The target is a protein from Gammaproteobacteria that contains a lysozyme inhibitor LprI-like N-terminal domain. Its site is a largely helical surface where acidic side chains mingle with leucines and some basic residues, bordered by a loop.

Target sequence: MFRLIVLCLFCISVQSFADELGPDCSLPESLCQLEKEFEASDAELNRVYKDIMHRIKVGELPKRALVDASDLKQSLTISQRSWLKFKEKNCDAFYVLNSGGMQRNEARLECEIEMANDRTQYLKMWY

The binder is a 113-residue nanobody that starts as: QVQLQESGGGLVQAGGSLRLSCAASGNIYSINIVGWYRQAPGKEREFVAAIFKAGDTYYADSVKGRFTISRDNAKNTVYLQMNSLKPEDTAVYYCASIGGTYWGQGTQVTVSS

Backbone model:
Amino acid sequence: MFRLIVLCLFCISVQSFADELGPDCSLPESLCQLEKEFEASDAELNRVYKDIMHRIKVGELPKRALVDASDLKQSLTISQRSWLKFKEKNCDAFYVLNSGGMQRNEARLECEIEMANDRTQYLKMWY
Amino acid sequence: QVQLQESGGGLVQAGGSLRLSCAASGNIYSINIVGWYRQAPGKEREFVAAIFKAGDTYYADSVKGRFTISRDNAKNTVYLQMNSLKPEDTAVYYCASIGGTYWGQGTQVTVSS
Repeated sequence: MFRLIVLCLFCISVQSFADELGPDCSLPESLCQLEKEFEASDAELNRVYKDIMHRIKVGELPKRALVDASDLKQSLTISQRSWLKFKEKNCDAFYVLNSGGMQRNEARLECEIEMANDRTQYLKMWY
Repeated sequence: QVQLQESGGGLVQAGGSLRLSCAASGNIYSINIVGWYRQAPGKEREFVAAIFKAGDTYYADSVKGRFTISRDNAKNTVYLQMNSLKPEDTAVYYCASIGGTYWGQGTQVTVSS
């Protein structure tokens, strides 16, 4: 029933995106895939974080407590900044652990993906 | 959100040198690998070089030995030193994240014979 719209989007998006938008990642395939996956995981984390901050601003969070919105925003801001610093140092350690090989950059990226995904799931508990 | 801005392009004679800069602003932790790509008129965009956060580097075969990618983490800036330039290096040069999410606007490099 949506064949006309799907055909138009399919014709435009498949060929145009494949030819015009993706960079030629001439790195080893694993590094290309991992960096793409990290950028997607990081984007989802930032989306969730921004959505929570917005809901605090407009009074949708917290649902169950009488708390000052500015105190809540400040607390979440500090928590996120501290988590980011920890993530950077933690994933640096995985790079160092794998010193002497191309695996060190993959280990760092896997760490960053896992930490971003875990942080996103934790933040979703705020809803 | 990360913004990438290239600078340093221009006109140079064959055999000359240029240094391109890619300044990153915003949430720089959203990028691990920064790359340079180039696109000549009528050609597909091609990889030139990449640098990891920790400093490891990769180069396309066509530029090995002539180009050097580096980074200054204090300035959040990546550099491409281009030596022994050839007319074939003429292109618009783009700074981008290797995952493809963030792109600069490009800087023109023209190498005259």

Nothing here is measured: every structure and every change in binding is a computed prediction. Residues are numbered sequentially along each chain, without an antibody scheme. Each step makes two replacements in the running best binder, so neither alone can take the credit or blame.

Is the Asp56Trp, Gly99Tyr variant predicted to bind worse than the starting design?

Prediction: Yes, far worse. In CDR2, Asp56 hydrogen-bonds to target Tyr95 and Asn105 and forms a salt bridge with Arg104; in CDR3, the Gly99 backbone bonds to target Glu39. The variant cannot be placed reliably, so lost charge pairing and crowding by the rings are only plausible explanations.

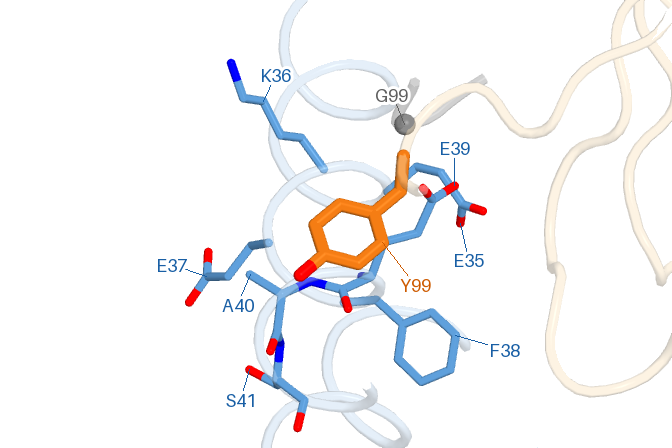
Gly99Tyr laid onto the earlier pose near target Glu35, Lys36 and Glu39, with the old residue gray, the new one orange and target residues blue. Throughout, dashed lines are the polar contacts of just the one model drawn; the discussion ignores those that don't recur across predictions.

Rank Tyr29Arg with Gly99Leu against the running best: which is expected to bind more strongly?

Prediction: The running best. Position 29 in CDR1 trades packing against target Leu84 and Glu88 for salt bridges to Glu88 and Asp92. Leu99 lies against target Cys25, Glu35, Lys36 and Glu39 but lacks glycine's backbone bond. Binder Ser30, Asn32 and Ser97 also lose hydrogen bonds, which may outweigh the gains.

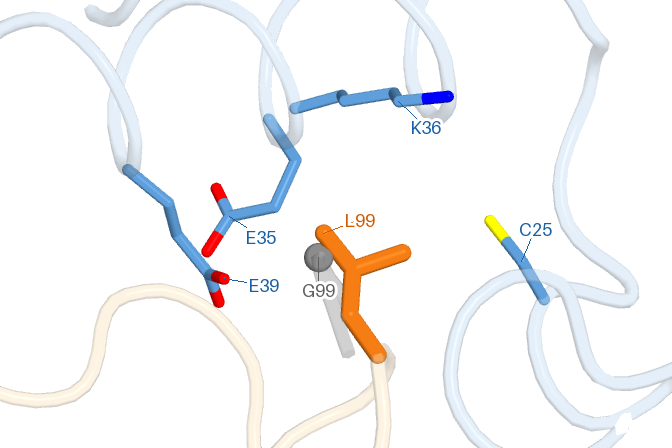
Gly99Leu with target Cys25, Glu35, Lys36 and Glu39.

True or false: Asn32Trp with Asp56Tyr strengthens predicted binding?

Prediction: False; binding gets much weaker. Asn32 in CDR1 hydrogen-bonds to target Arg108 and Glu112, and through its backbone to Glu35. No dependable complex emerges, but large aromatics presumably suit neither this polar spot nor the one Asp56 occupies.

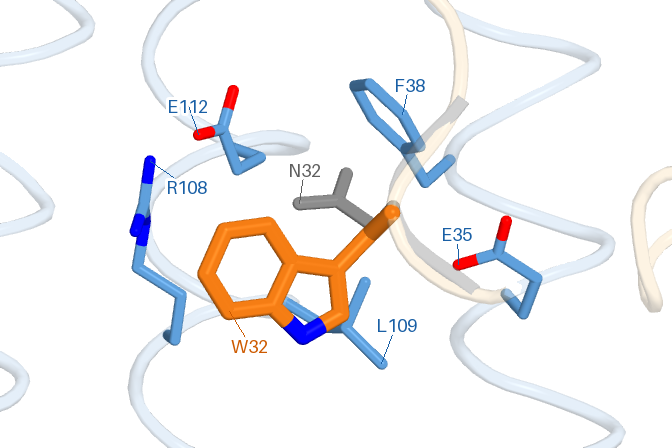
Asn32Trp with target Glu35, Arg108, Leu109 and Glu112.

Would Lys53Gln with Ser97Lys be expected to raise or lower binding relative to the running best?

Prediction: Lower it, most likely by a lot. Lys53 in CDR2 forms salt bridges with target Glu88 and Glu112, whereas neutral glutamine only grazes Arg108 and Glu112. Lys97 in CDR3 turns serine's hydrogen bond to target Glu39 into a salt bridge, but the nanobody shifts and its Ser30 lets go of target Asp42.

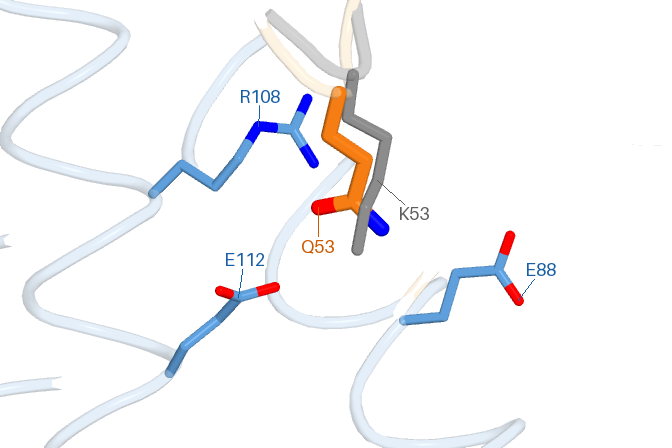
Lys53Gln with target Glu88, Arg108 and Glu112.

Is the Ser97Tyr, Gly100Asp variant modelled to bind worse than the running best?

Prediction: Yes, much worse. Binder Ser97 bonds to target Glu39, and Gly100 just brushes it. The variant's placement is uncertain, though a bulky ring and a negative charge beside that glutamate could both be unfavorable.

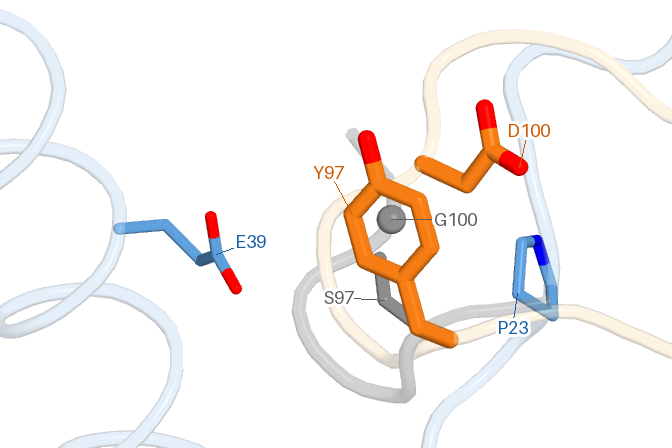
Ser97Tyr and Gly100Asp with target Pro23 and Glu39.

Rank Phe52Asn with Tyr58Asp against the running best: which has the stronger computed binding?

Prediction: The running best, by a wide margin. In CDR2, Phe52 rests on target Leu31 and Asn105, and Tyr58 on target Leu27 and Pro28. Short polar side chains probably cover this mostly greasy patch poorly, although there is no trustworthy structure to check.

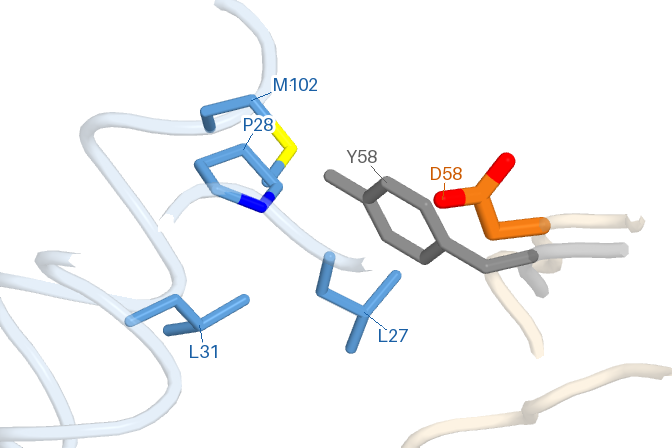
Tyr58Asp with target Leu27, Pro28 and Leu31.

True or false: Ser30Phe with Tyr58Phe improves modelled binding?

Prediction: False; binding gets weaker. Ser30 in CDR1 hydrogen-bonds to target Asp42, while phenylalanine has no hydroxyl to offer and scarcely reaches Asp42 or Phe38. Binder Phe58 keeps tyrosine's packing partners. The lost bond, along with that from binder Asn32 to target Glu35, may explain the decline.

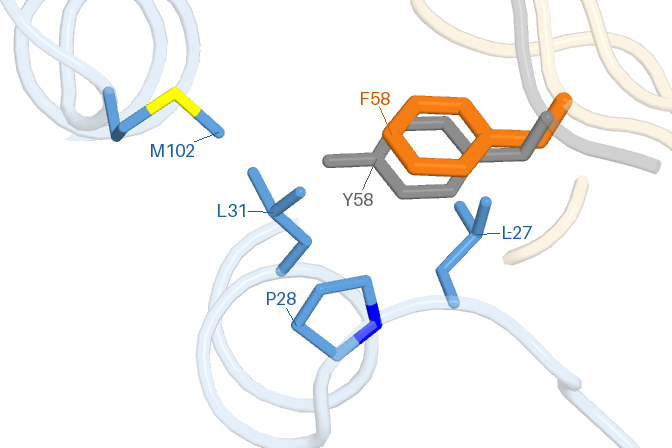
Tyr58Phe with target Leu27, Pro28 and Leu31.

Would Ile33Arg with Lys53His be expected to raise or lower binding?

Prediction: Lower it, most likely. Ile33 in CDR1 sits against target Leu27 and Glu35. Arginine instead pairs with target Glu35 and Glu112, but comes close to positively charged Arg108. His53 gives up lysine's salt bridges for a hydrogen bond to target Asp92, and the nanobody changes position.

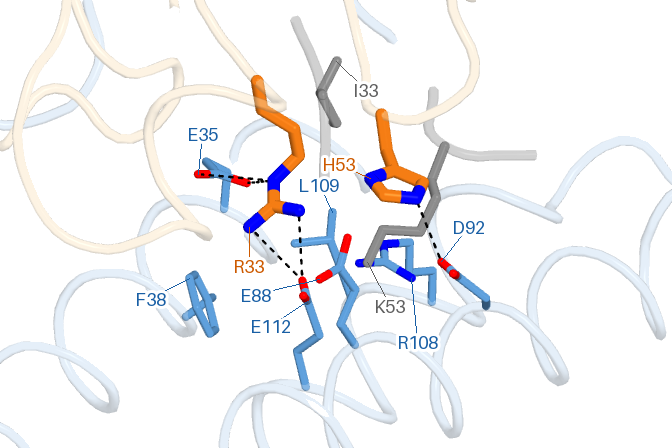
Ile33Arg and Lys53His with target Glu35, Asp92, Arg108 and Glu112.

Is the Ala54Phe, Ile98Lys variant predicted to bind worse than the running best?

Prediction: Yes, far worse. Ala54 in CDR2 touches target Tyr95, and Ile98 in CDR3 nestles against target Cys25 and Leu27. No convincing arrangement is found; perhaps the ring is too large, or lysine brings a charge into nonpolar surroundings.

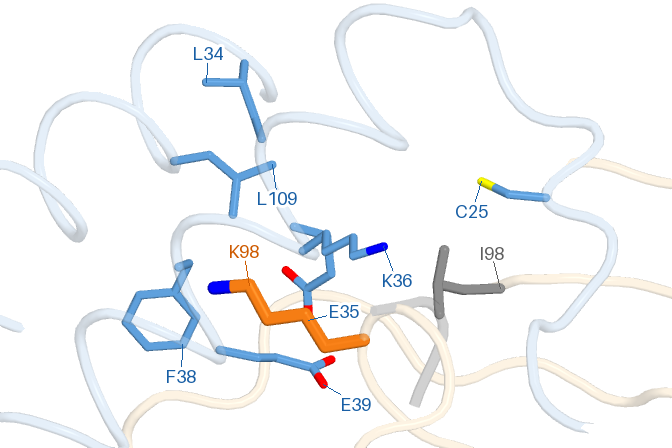
Ile98Lys laid onto the earlier pose near target Cys25, Glu35 and Phe38.

Rank Ile31Asn with Tyr58Met against the running best: which is expected to bind more strongly?

Prediction: The running best. Ile31 in CDR1 hardly meets the target, whereas asparagine contacts target Phe38 and hydrogen-bonds to Asp42. Binder Met58 still covers target Leu27 and Pro28. The cost may lie nearby, since binder Ser30 loses its own bond to Asp42, and binder Tyr29 leaves target Leu84 and Glu88.

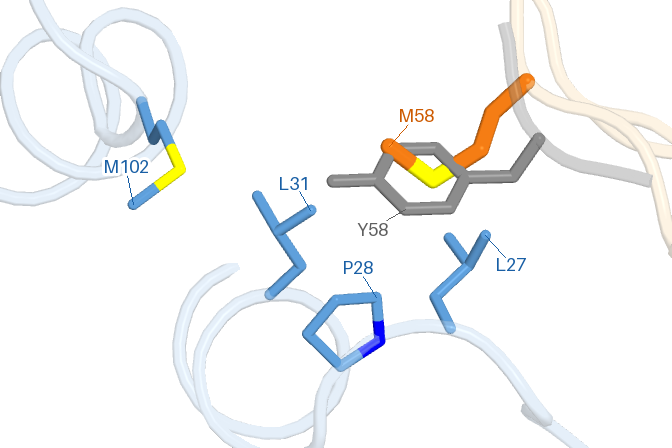
Tyr58Met with target Leu27, Pro28 and Leu31.

True or false: Phe52Leu with Gly99Ala strengthens predicted binding?

Prediction: True, binding improves. Leu52 preserves the packing against target Leu31 and Asn105. Ala99 exchanges the backbone bond to target Glu39 for contact with Glu35 and Lys36. Binder Thr101 also loses a backbone bond, but binder Ala50, Lys53 and Tyr102 settle against target Leu27, Arg108 and Glu39, respectively, suggesting a closer fit. Both replacements carry forward into the running best.

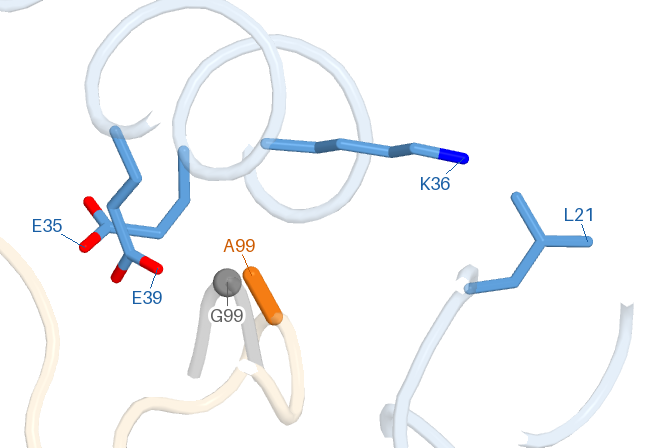
Gly99Ala with target Leu21, Glu35, Lys36 and Glu39.

Relative to this running best, would Tyr29Asn with Ile98Tyr be expected to raise or lower binding?

Prediction: Most likely lower it sharply. Asn29 still touches target Glu88. Tyr98 keeps target Cys25 and Leu27, trades Glu35 for Cys32, and adds hydrogen bonds to the backbone of Asp24 and Ser26. Binder Tyr102 parts from target Glu39, but the contacts do not explain so large a drop.

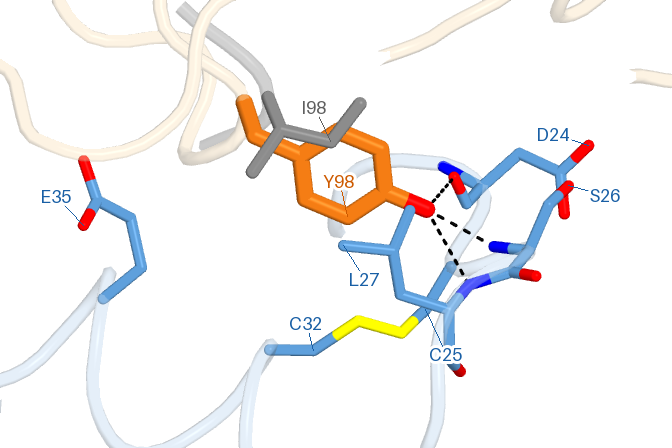
Ile98Tyr with target Asp24, Cys25, Ser26, Leu27 and Cys32.

Is the Ala54Ser, Thr101Ser variant modelled to bind worse than the running best?

Prediction: No, it is better. Ser54 stays against target Tyr95 and adds a hydrogen bond to Asn105, plausibly a useful gain for little extra bulk. Ser101 in CDR3 retains threonine's bond to target Glu39, and binder Lys53 gains packing against target Glu112. Both replacements join the running best.

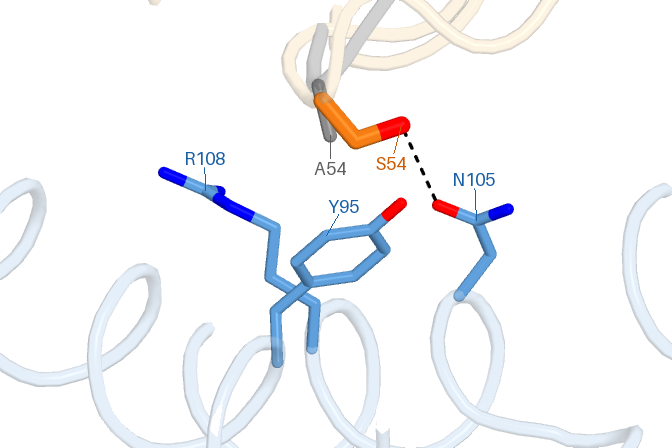
Ala54Ser with target Tyr95, Asn105 and Arg108.

Rank Tyr29Arg with Asn32Trp against the running best: which has the stronger computed binding?

Prediction: The running best. Arg29 only skims target Glu88, where tyrosine rests. Trp32 keeps the bonds to target Glu35 and Glu112 and spreads onto Asn105 and Arg108. Its bulk may displace its neighbors: binder Leu52 loses packing with target Leu31, and binder Lys53 with target Glu88 and Arg108.

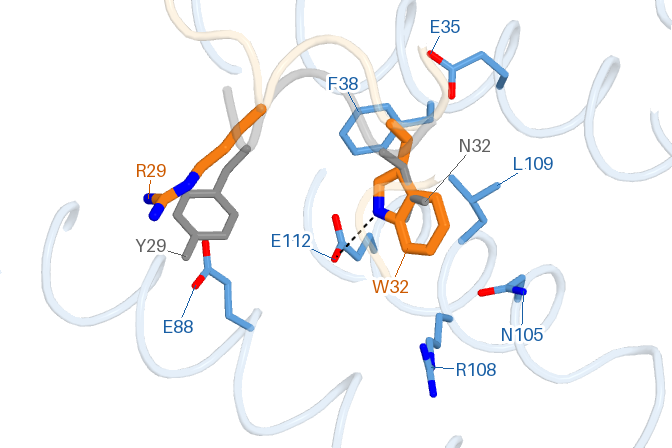
Tyr29Arg and Asn32Trp with target Glu35, Glu88, Arg108 and Glu112.

True or false: Tyr29Arg with Lys53Arg improves modelled binding?

Prediction: False; binding gets far weaker. Both arginines form salt bridges with target Glu88, but Arg53 lacks lysine's bridge to target Glu112 and remains near the like charge of Arg108. Keeping the charge at position 53 apparently does not ensure keeping its partners.

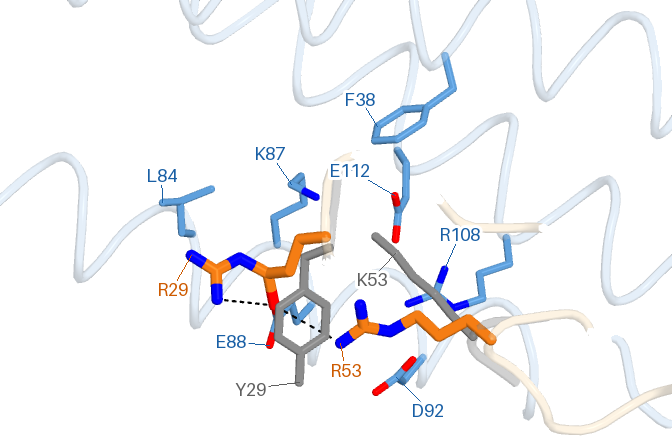
Tyr29Arg and Lys53Arg with target Leu84, Glu88, Arg108 and Glu112.

Would Ile31Val with Asn32Trp be expected to raise or lower binding?

Prediction: Lower it, most likely. Valine, like isoleucine, stays at the fringe of target Glu35, Phe38 and Glu39. Tryptophan again broadens its own contact, while binder Tyr29 and Lys53 lose packing against target Glu88, and Lys53 against target Arg108 too, consistent with crowding.

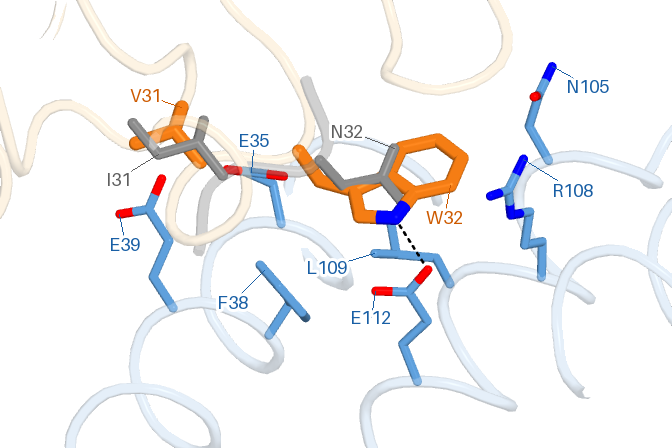
Ile31Val and Asn32Trp with target Glu35, Phe38, Arg108 and Glu112.

Is the Asn32Trp, Ser54Gly variant predicted to bind worse than the running best?

Prediction: Yes, much worse. Here the nanobody moves, and Trp32 lacks asparagine's bond to target Glu112. Gly54 makes a backbone bond to target Tyr95 but forfeits serine's packing there and its bond to target Asn105. Binder Lys53 again loses packing, and these losses probably add up.

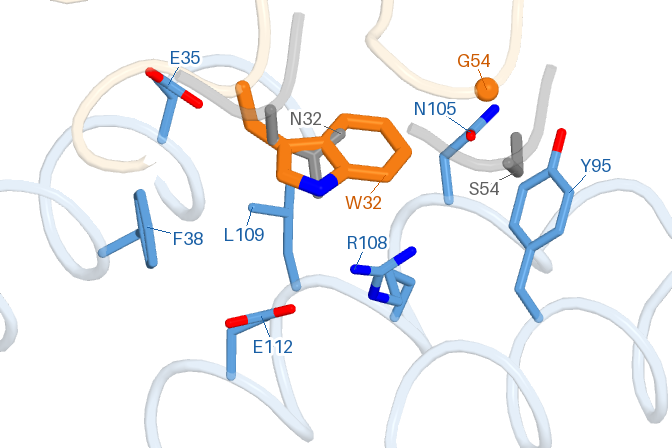
Asn32Trp and Ser54Gly with target Tyr95, Asn105, Arg108 and Glu112.

Rank Ile31Val with Lys53Arg against the running best: which is expected to bind more strongly?

Prediction: The running best. Binder Val31 remains peripheral, while Arg53 again pairs with target Glu88 and misses Glu112. That loss may outweigh gains elsewhere, including a hydrogen bond from binder Asn32 to target Arg108.

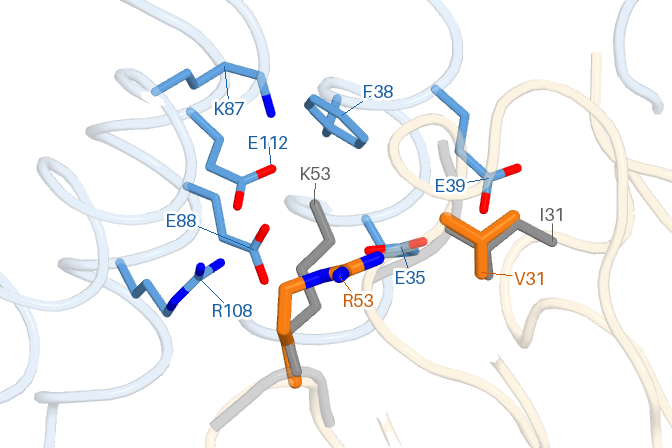
Ile31Val and Lys53Arg with target Phe38, Glu88, Arg108 and Glu112.

The overall best design carries Phe52Leu, Ala54Ser, Gly99Ala and Thr101Ser. It is predicted to bind far better than the start, with moderate confidence in its modelled interface.

Final sequence: QVQLQESGGGLVQAGGSLRLSCAASGNIYSINIVGWYRQAPGKEREFVAAILKSGDTYYADSVKGRFTISRDNAKNTVYLQMNSLKPEDTAVYYCASIAGSYWGQGTQVTVSS

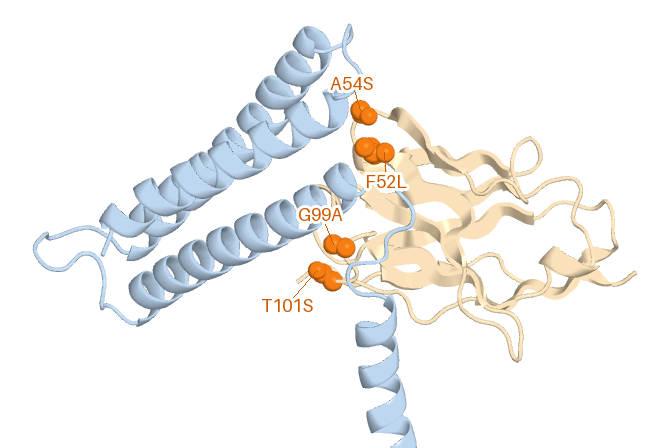
The whole final complex, with the target pale blue, the binder pale orange and the side chains that differ from the start as orange spheres.

What, then, does this target want from a binder? Along its acidic helices, the predictions favor well-placed polar side chains: binder Ser30 at target Asp42, binder Asn32 at target Glu35 and Glu112, and binder Ser97 and Ser101 at target Glu39. At binder position 53 they favor lysine, the only residue tried there that bridges target Glu88 and Glu112. Around target Tyr95, Arg104 and Asn105, they favor the small hydroxyl of binder Ser54 and the carboxylate of Asp56.

For packing, the predictions favor binder Ile33, Leu52 and Tyr58 over the patch formed by target Leu27, Pro28 and Leu31. Binder Ile98 and compact Ala99 lie beside target Glu35, and binder Tyr29 against target Glu88. With the caution that every replacement comes paired, they disfavor bulky residues at binder positions 30, 32, 54, 56, 97 and 99, short polar ones at 52 and 58, lysine or tyrosine at 98, and new contacts that cost Lys53 its hold on the target.